Point mutations in a nanobody modelled against a Mesorhizobium ephedrae toxin

The starting design was a 123-residue nanobody (VHH) that spread its three CDR loops and some framework over helices and strands of its target, the cytotoxic translational repressor of a toxin-antitoxin stability system from Mesorhizobium ephedrae. All structures and effects on binding described here were computed, not measured.

Target sequence (possibly a single domain): MKEIAYSKAALKALMRMPANTAALIRSKIEQYAREPETLANNVKTLAGMDGVLRLRVGDWRVVFTETGDVVAIIRVAPRGGAYE

Starting nanobody: QVQLVESGGGLVQAGGSLRLSCAASGSISIILLMGWYRQAPGKERELVAAITGGGNTNYADSVKGRFTISRDNAKNTVYLQMNSLKPEDTAVYYCNFFILSPAGGFFRGRNYWGKGTPVTVSS

In silico complex, binder last:
């Protein structure tokens, strides 16, 4: 399983959302780090942003990068707000 | 490392109440999320109630209005007050802490789980 690192922005977002949503997003991030193929349909590369991916979790988007053995969670935001 | 100790489970008649406690000890940094999960025999573990470090709560539909999650930040402890218990609440209850530690400008997250505390609600 790859290591998972959270930015300060991602931490703040998770602290402020509904608790069940935060738990689901965490579990999906961990699922991606363990078994990325199980979430292939939920992951896309962001256009114009080399090396940056987004994971869809319901109405939320997880923006992350992946290098070596690390999944770096950059931002967590509602649909439409994650890419700014 | 972090160790979790659960308590408060047991046998109770339907309509009764129990209060579960889960205390975390060890090297505790930022507690992002605390929660109670349960697993009945032959079923998958399910989220019952959760509370963020910011105080936002959420409950499974099956327990809303009957269960209350709360926390004591000074003691790194999370509680589940379970009222109006039903036989279908019978399960092993597990606490979970999601704790973040600084790591080179980022935060590394770790999940910690209790060993579980059985709750049996008799009819």
């Amino acid at each position: 399983m790859k290591e998972i690192a959270y930015s300060k922005a991602a931490l703040k977002a998770l602290m402020r959302m509904p608790a069940n949503t935060a738990a689901l997003i965490r579990s999906k991030i961990e699922q991606y780090a363990r078994e990325p193929e199980t979430l292939a349909n939920n992951v896309k590369t962001l256009a114009g942003m080399d090396g940056v991916l987004r994971l869809r979790v319901g109405d939320w988007r997880v923006v992350f990068t992946e290098t070596g053995d690390v999944v770096a969670i950059i931002r967590v935001a509602p649909r439409g707000g994650a890419y700014e | 490392q972090v160790q979790l100790v659960e308590s408060g489970g047991g046998l109770v008649q339907a309509g009764g109440s129990l209060r579960l406690s889960c205390a975390a000890s060890g090297s505790i940094s930022i507690i992002l999320l605390m929660g109670w999960y349960r697993q009945a025999p032959g079923k998958e573990r399910e989220l019952v109630a959760a509370i963020t470090g910011g105080g936002n709560t959420n409950y499974a539909d099956s327990v809303k209005g009957r269960f209350t999650i709360s926390r004591d930040n000074a003691k790194n402890t999370v509680y589940l007050q379970m009222n109006s218990l039903k036989p279908e609440d019978t399960a092993v209850y597990y606490c979970n802490f999601f704790i973040l530690s600084p790591a080179g400008g980022f935060f590394r997250g770790r999940n910690y789980w209790g060993k579980g505390t059985p709750v049996t609600v008799s009819s």

Numbering runs sequentially along each chain, without an antibody scheme. The nanobody's CDR1 rested on the target's Leu11, Leu14, Met15, Ala19, Ala22 and Ala23, and CDR2 hydrogen-bonded along target Met15 to Asn20. CDR3 lay against the target strand running from Glu3 to Tyr6 and also reached the helical Arg26 and Glu30. Each candidate carried one nanobody mutation and was compared with the parent sequence, meaning the best design up to that point.

The prediction for L33A was weaker binding. Leu33 in CDR1 had covered target Ala19, Ala22 and Ala23, whereas alanine only grazed Arg26, and framework Tyr37 lost its hydrogen bond to that arginine. A methyl group was probably too short to reach this patch of small residues.

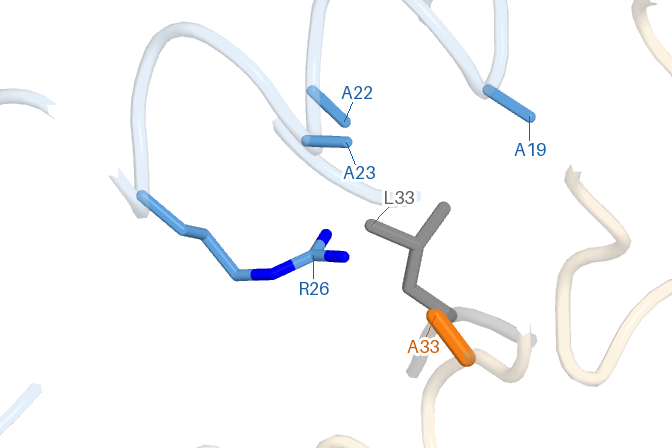
L33A with target Ala19, Ala22, Ala23 and Arg26, showing the old side chain in gray, the new one in orange and target residues in blue. Each close-up shows one of several predicted models, with close polar atoms joined by dashes; the description keeps to bonds found in a majority of the models.

For F107H, the computed verdict was strongly destabilizing for binding. Phe107 in CDR3 had made a backbone hydrogen bond with target Tyr6 and packed against Tyr6, Lys8 and Leu11. With histidine, the complex could not be placed reliably, suggesting that a smaller, polar ring suited this site poorly.

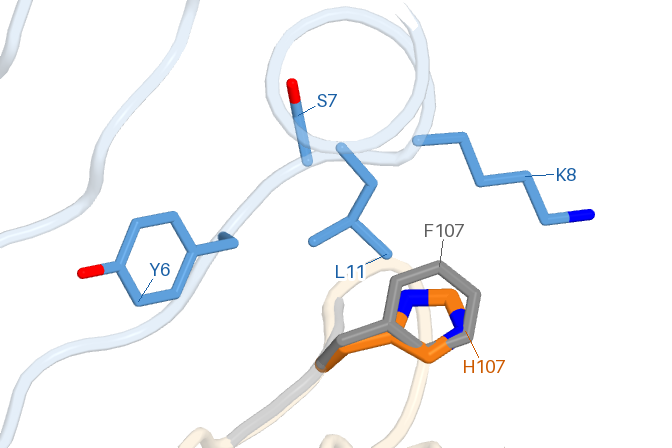
F107H with target Tyr6, Ser7, Lys8 and Leu11.

The L33D variant was expected to bind far more weakly than the parent sequence. It too lacked a dependable model. Burying a carboxylate against the target alanines that leucine had covered would presumably cost hydration with little in return.

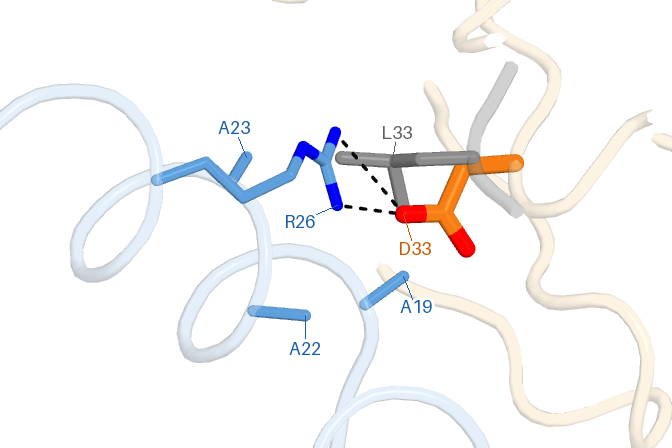
L33D with target Ala19, Ala22, Ala23 and Arg26.

Modelling suggested that F106W strengthened binding. Like the phenylalanine, Trp106 in CDR3 lay over target Ala5, Tyr6, Ser7 and Ala72, but it no longer met Ile74, and nanobody Thr52 stopped packing against target Met15. The broader indole may have covered the strand surface better, although the contacts alone did not explain the gain. F106W entered the parent sequence.

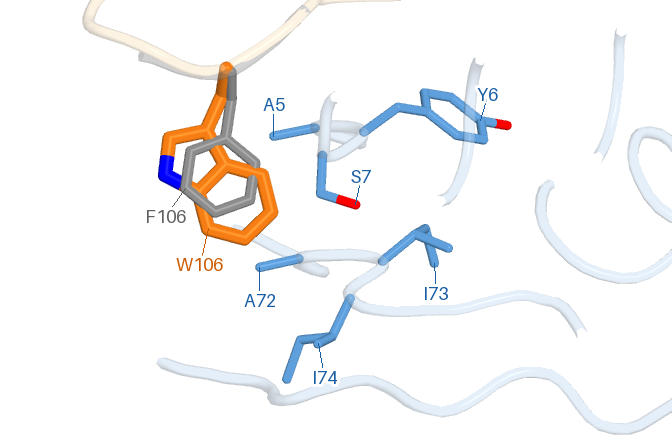
F106W with target Ala5, Tyr6, Ser7, Ala72, Ile73 and Ile74.

N56T was judged about neutral for predicted binding. Asn56 in CDR2 had hydrogen-bonded to the backbone of target Arg16, and threonine bonded to that of Met17 instead, apparently an even exchange. As with every tie, the parent sequence was kept.

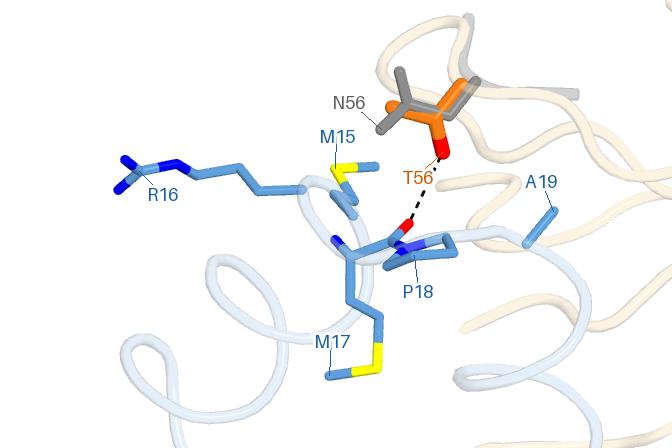
N56T with the target segment from Met15 to Ala19.

The G53F variant was predicted to bind more weakly than its parent. Gly53 in CDR2 had scarcely reached target Met15, and the new ring packed against it. However, nanobody Phe107 lost its packing on target Tyr6 and Ser7, and the loop may have needed glycine's flexibility or small size.

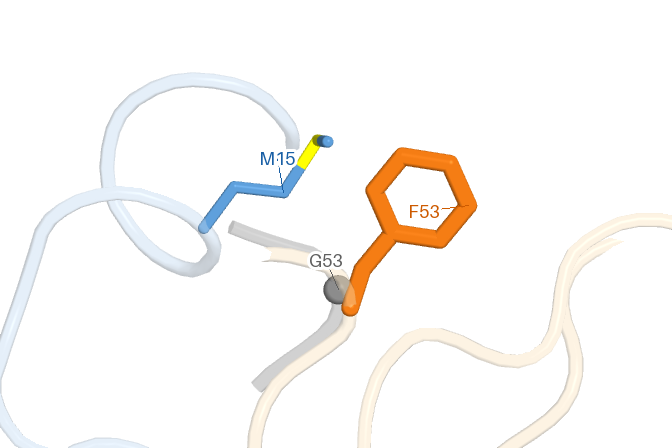
G53F with target Met15.

The model indicated that A50M weakened binding. Ala50 in CDR2 had touched target Ala19, and methionine extended to Ala23 as well. Nearby, nanobody Leu33, Tyr37 and Leu47 lost contacts with target Ala19, Arg26 and Asn20, respectively, as though the longer side chain had wedged the surfaces apart.

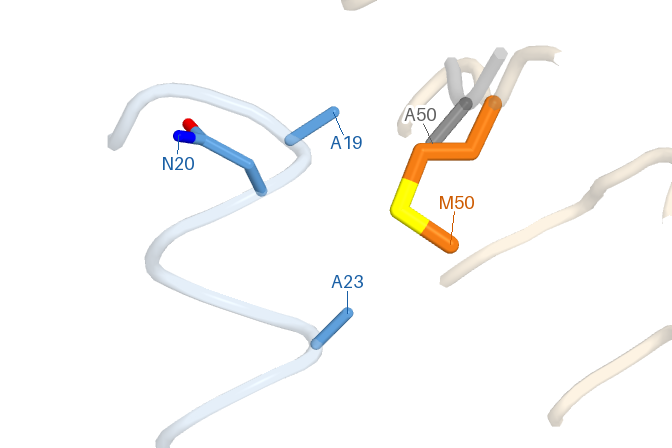
A50M with target Ala19, Asn20 and Ala23.

With N111S, the computed effect on binding was stabilizing. Ser111 in CDR3 gave up the asparagine's packing on target Arg26 but kept the hydrogen bonds to Arg26 and Glu30, and its backbone now bonded to Glu30 too. The shorter side chain may have let the loop settle closer. Nanobody Gly109 also paired with the backbone of target Ile4, though that bond had appeared with L33A and G53F and so was no guarantee of improvement. N111S was carried forward.

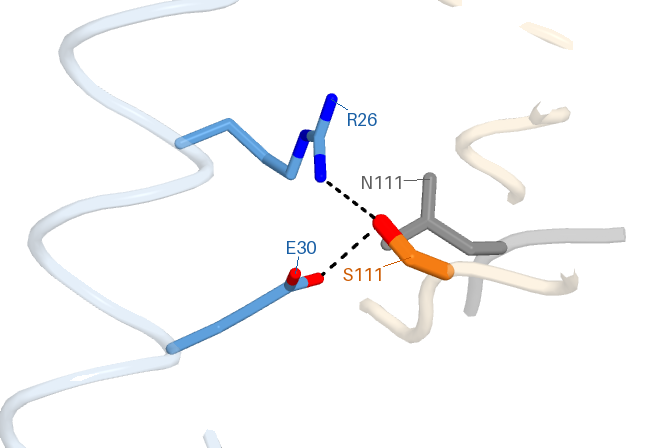
N111S with target Arg26 and Glu30.

The S101T variant was expected to bind on a par with the parent sequence. Neither side chain at this CDR3 position made lasting contact with the target.

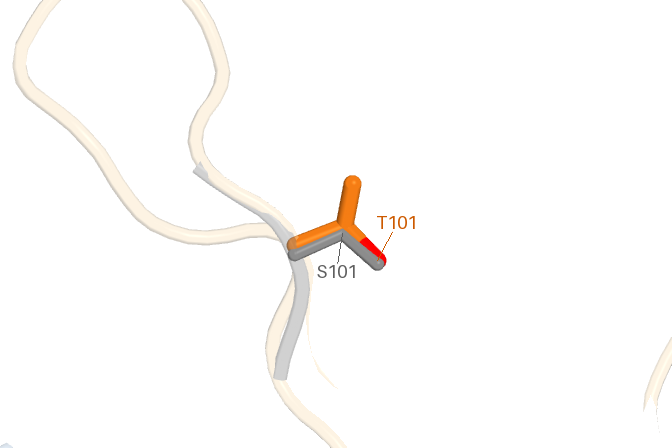
S101T, with no target residue near enough to be drawn.

The prediction for N58I was much weaker binding. Asn58 in CDR2 had packed against target Ala19 and Asn20 and hydrogen-bonded to the latter. Isoleucine, which cannot form that bond, made no stable contact, and the pose shifted, with nanobody Leu32 leaving target Leu11 and Leu14. The amide probably helped hold the nanobody in register.

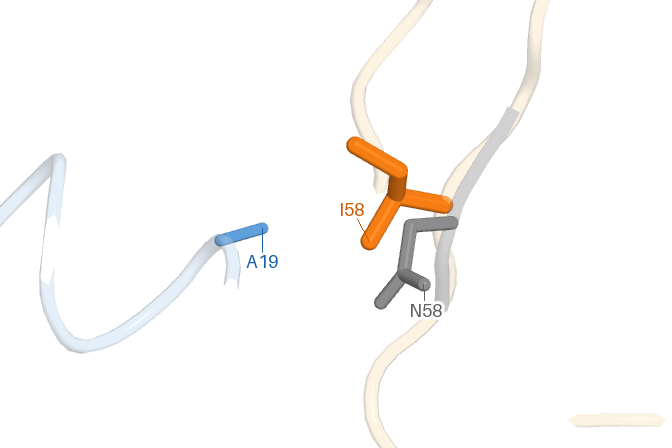
N58I with target Ala19, the old binder superimposed on the new pose.

F107L was calculated to be destabilizing for binding. Leucine preserved the backbone bond to target Tyr6 and the packing on Leu11 but lost Lys8. Hydrophobicity alone seemed insufficient without a broad ring to lie against the lysine's aliphatic stem.

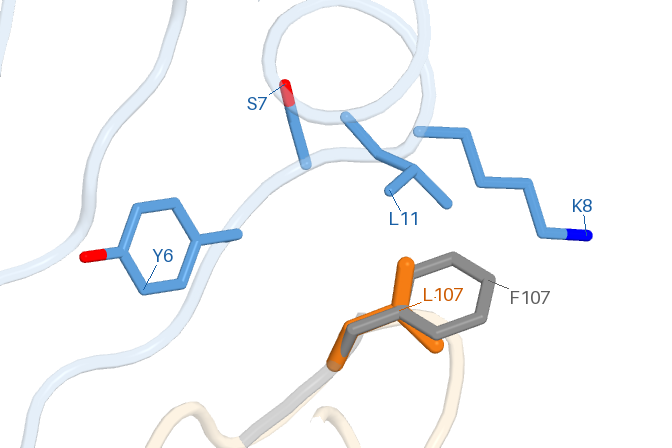
F107L with target Tyr6, Ser7, Lys8 and Leu11.

The L33F variant was predicted to show weaker binding than its parent. The ring abandoned the target alanines for Arg26, nanobody Tyr37 lost its bond to that arginine, and nanobody Leu32 came off target Leu11 and Leu14. Taken with L33A and L33D, this implied a site suited to a medium-sized aliphatic residue.

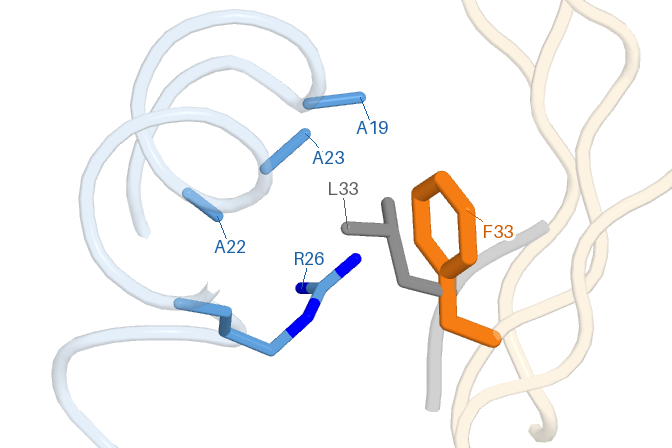
L33F with target Ala19, Ala22, Ala23 and Arg26.

Modelling suggested that N96S left binding essentially unchanged. Asn96 in CDR3 had hydrogen-bonded to target Arg26, which serine hardly reached. The bond was perhaps dispensable because the arginine had other partners.

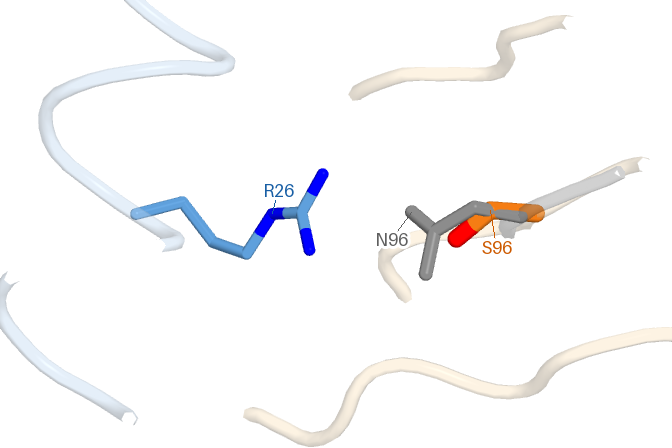
N96S with target Arg26.

For F107Y, the computed verdict was roughly neutral. Tyrosine retained the backbone bond to target Tyr6 and the packing on Lys8 and Leu11, although nanobody Leu32 lost contact with Leu11. Keeping the six-membered aromatic ring was apparently enough.

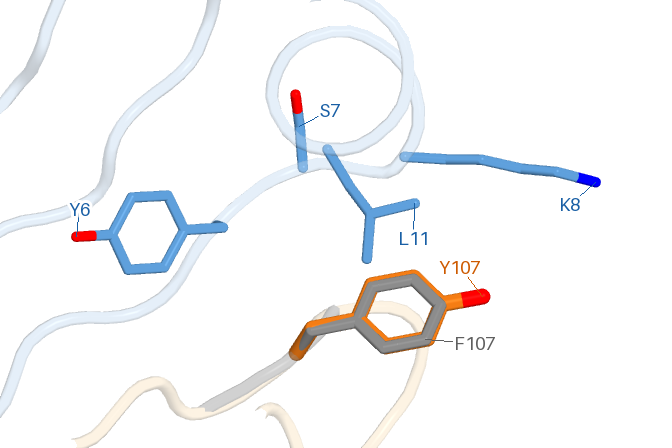
F107Y with target Tyr6, Ser7, Lys8 and Leu11.

The R110K variant was expected to bind about as well as the parent sequence. Both residues at this CDR3 position were positively charged and only brushed target Glu30.

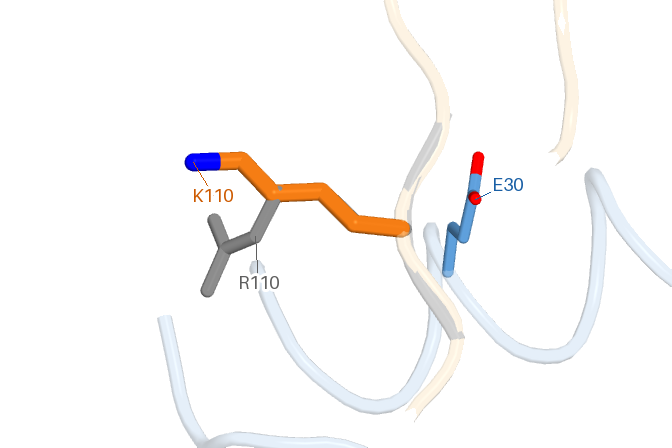
R110K with target Glu30.

The model indicated that F98T strengthened binding. Phe98 in CDR3 had packed against target Tyr6 and Arg26. Threonine let go of Tyr6 but stayed against Arg26 and hydrogen-bonded to it, while nanobody Ser111 lost its own bond to that residue. In CDR2, Thr52 and Asn56 gained bonds to the backbone of target Met15 and Arg16, respectively. A small hydroxyl-bearing residue probably suited the arginine better and may have eased the fit elsewhere. F98T joined the parent sequence.

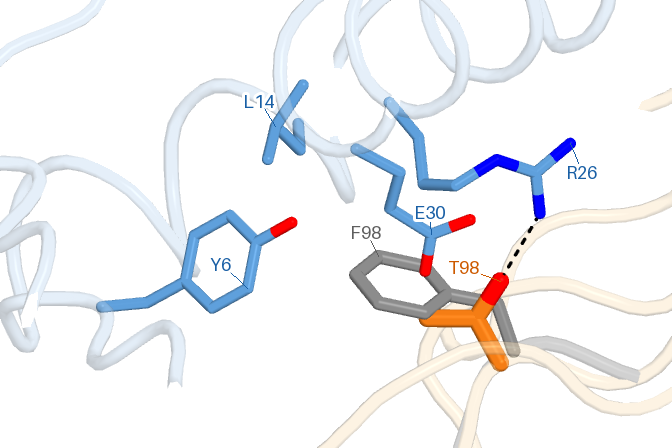
F98T with target Tyr6, Leu14, Arg26 and Glu30.

F107Y, tested on this new parent, was again about neutral for predicted binding. It kept the backbone bond to target Tyr6 and the contacts with Lys8 and Leu11, and losing the packing on Tyr6 and Ser7 carried no evident cost.

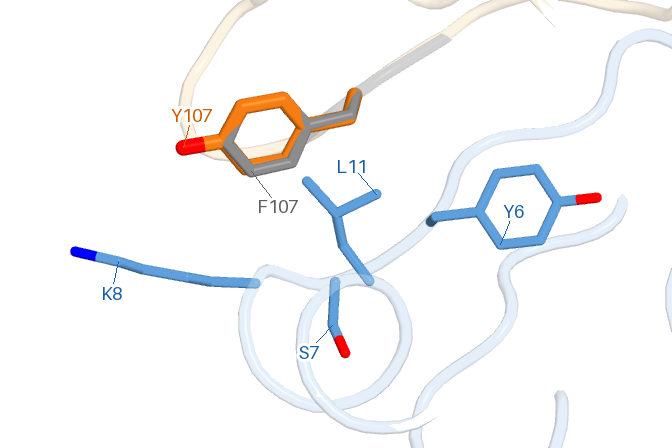
F107Y in the Thr98 background, with target Tyr6, Ser7, Lys8 and Leu11.

The L32I variant was predicted to bind much like its parent. Leu32 in CDR1 had touched target Leu11, Leu14 and Met15, and isoleucine missed only Leu14, suggesting that this hydrophobic patch accepted either shape.

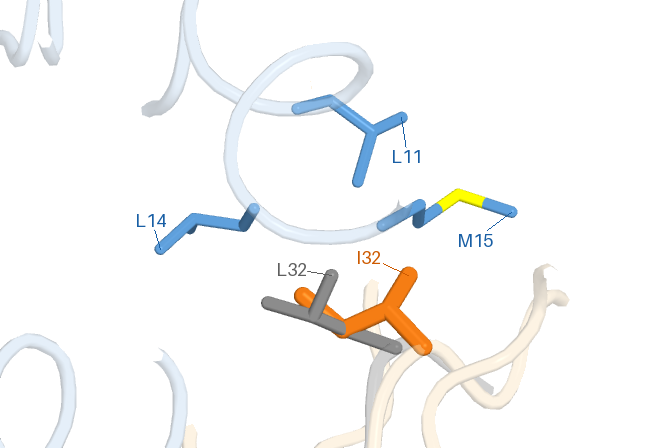
L32I with target Leu11, Leu14 and Met15.

The best design overall was F98T+F106W+N111S. It was predicted to bind far better than the starting nanobody, and its interface was modelled with confidence.

Final nanobody: QVQLVESGGGLVQAGGSLRLSCAASGSISIILLMGWYRQAPGKERELVAAITGGGNTNYADSVKGRFTISRDNAKNTVYLQMNSLKPEDTAVYYCNFTILSPAGGWFRGRSYWGKGTPVTVSS

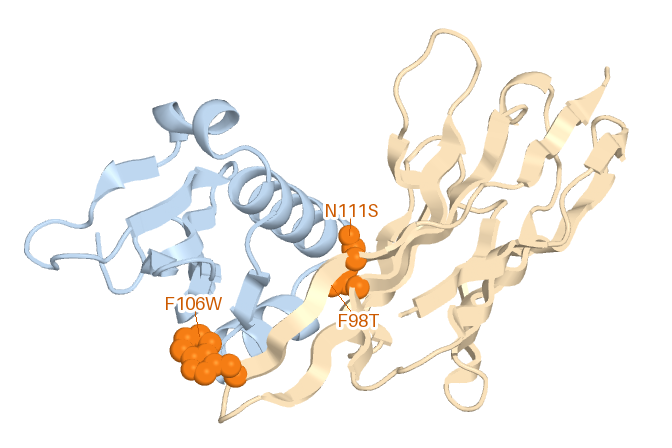
The final complex, with the target in pale blue, the nanobody in pale orange and the side chains that differ from the start as orange spheres.

Against this target, the predictions favored large aromatic residues in CDR3 beside the Glu3 to Tyr6 strand: tryptophan at nanobody position 106, and phenylalanine or tyrosine at 107. In the final model, this edge was also held by backbone bonds from Phe107 and Gly109 and by a salt bridge from nanobody Arg108 to target Glu3. Facing target Arg26 and Glu30, small hydroxyl-bearing residues were preferred, namely Thr98 and Ser111. The target's helical hydrophobic patches were best served by leucine at nanobody position 33 and leucine or isoleucine at 32, while Asn58 supplied a polar partner for target Asn20. Nanobody positions 56, 96, 101 and 110 tolerated the conservative changes tried. The predictions argued against bulky residues at 50 and 53, a small, charged or aromatic residue at 33, histidine or leucine at 107, and a hydrophobic replacement for Asn58.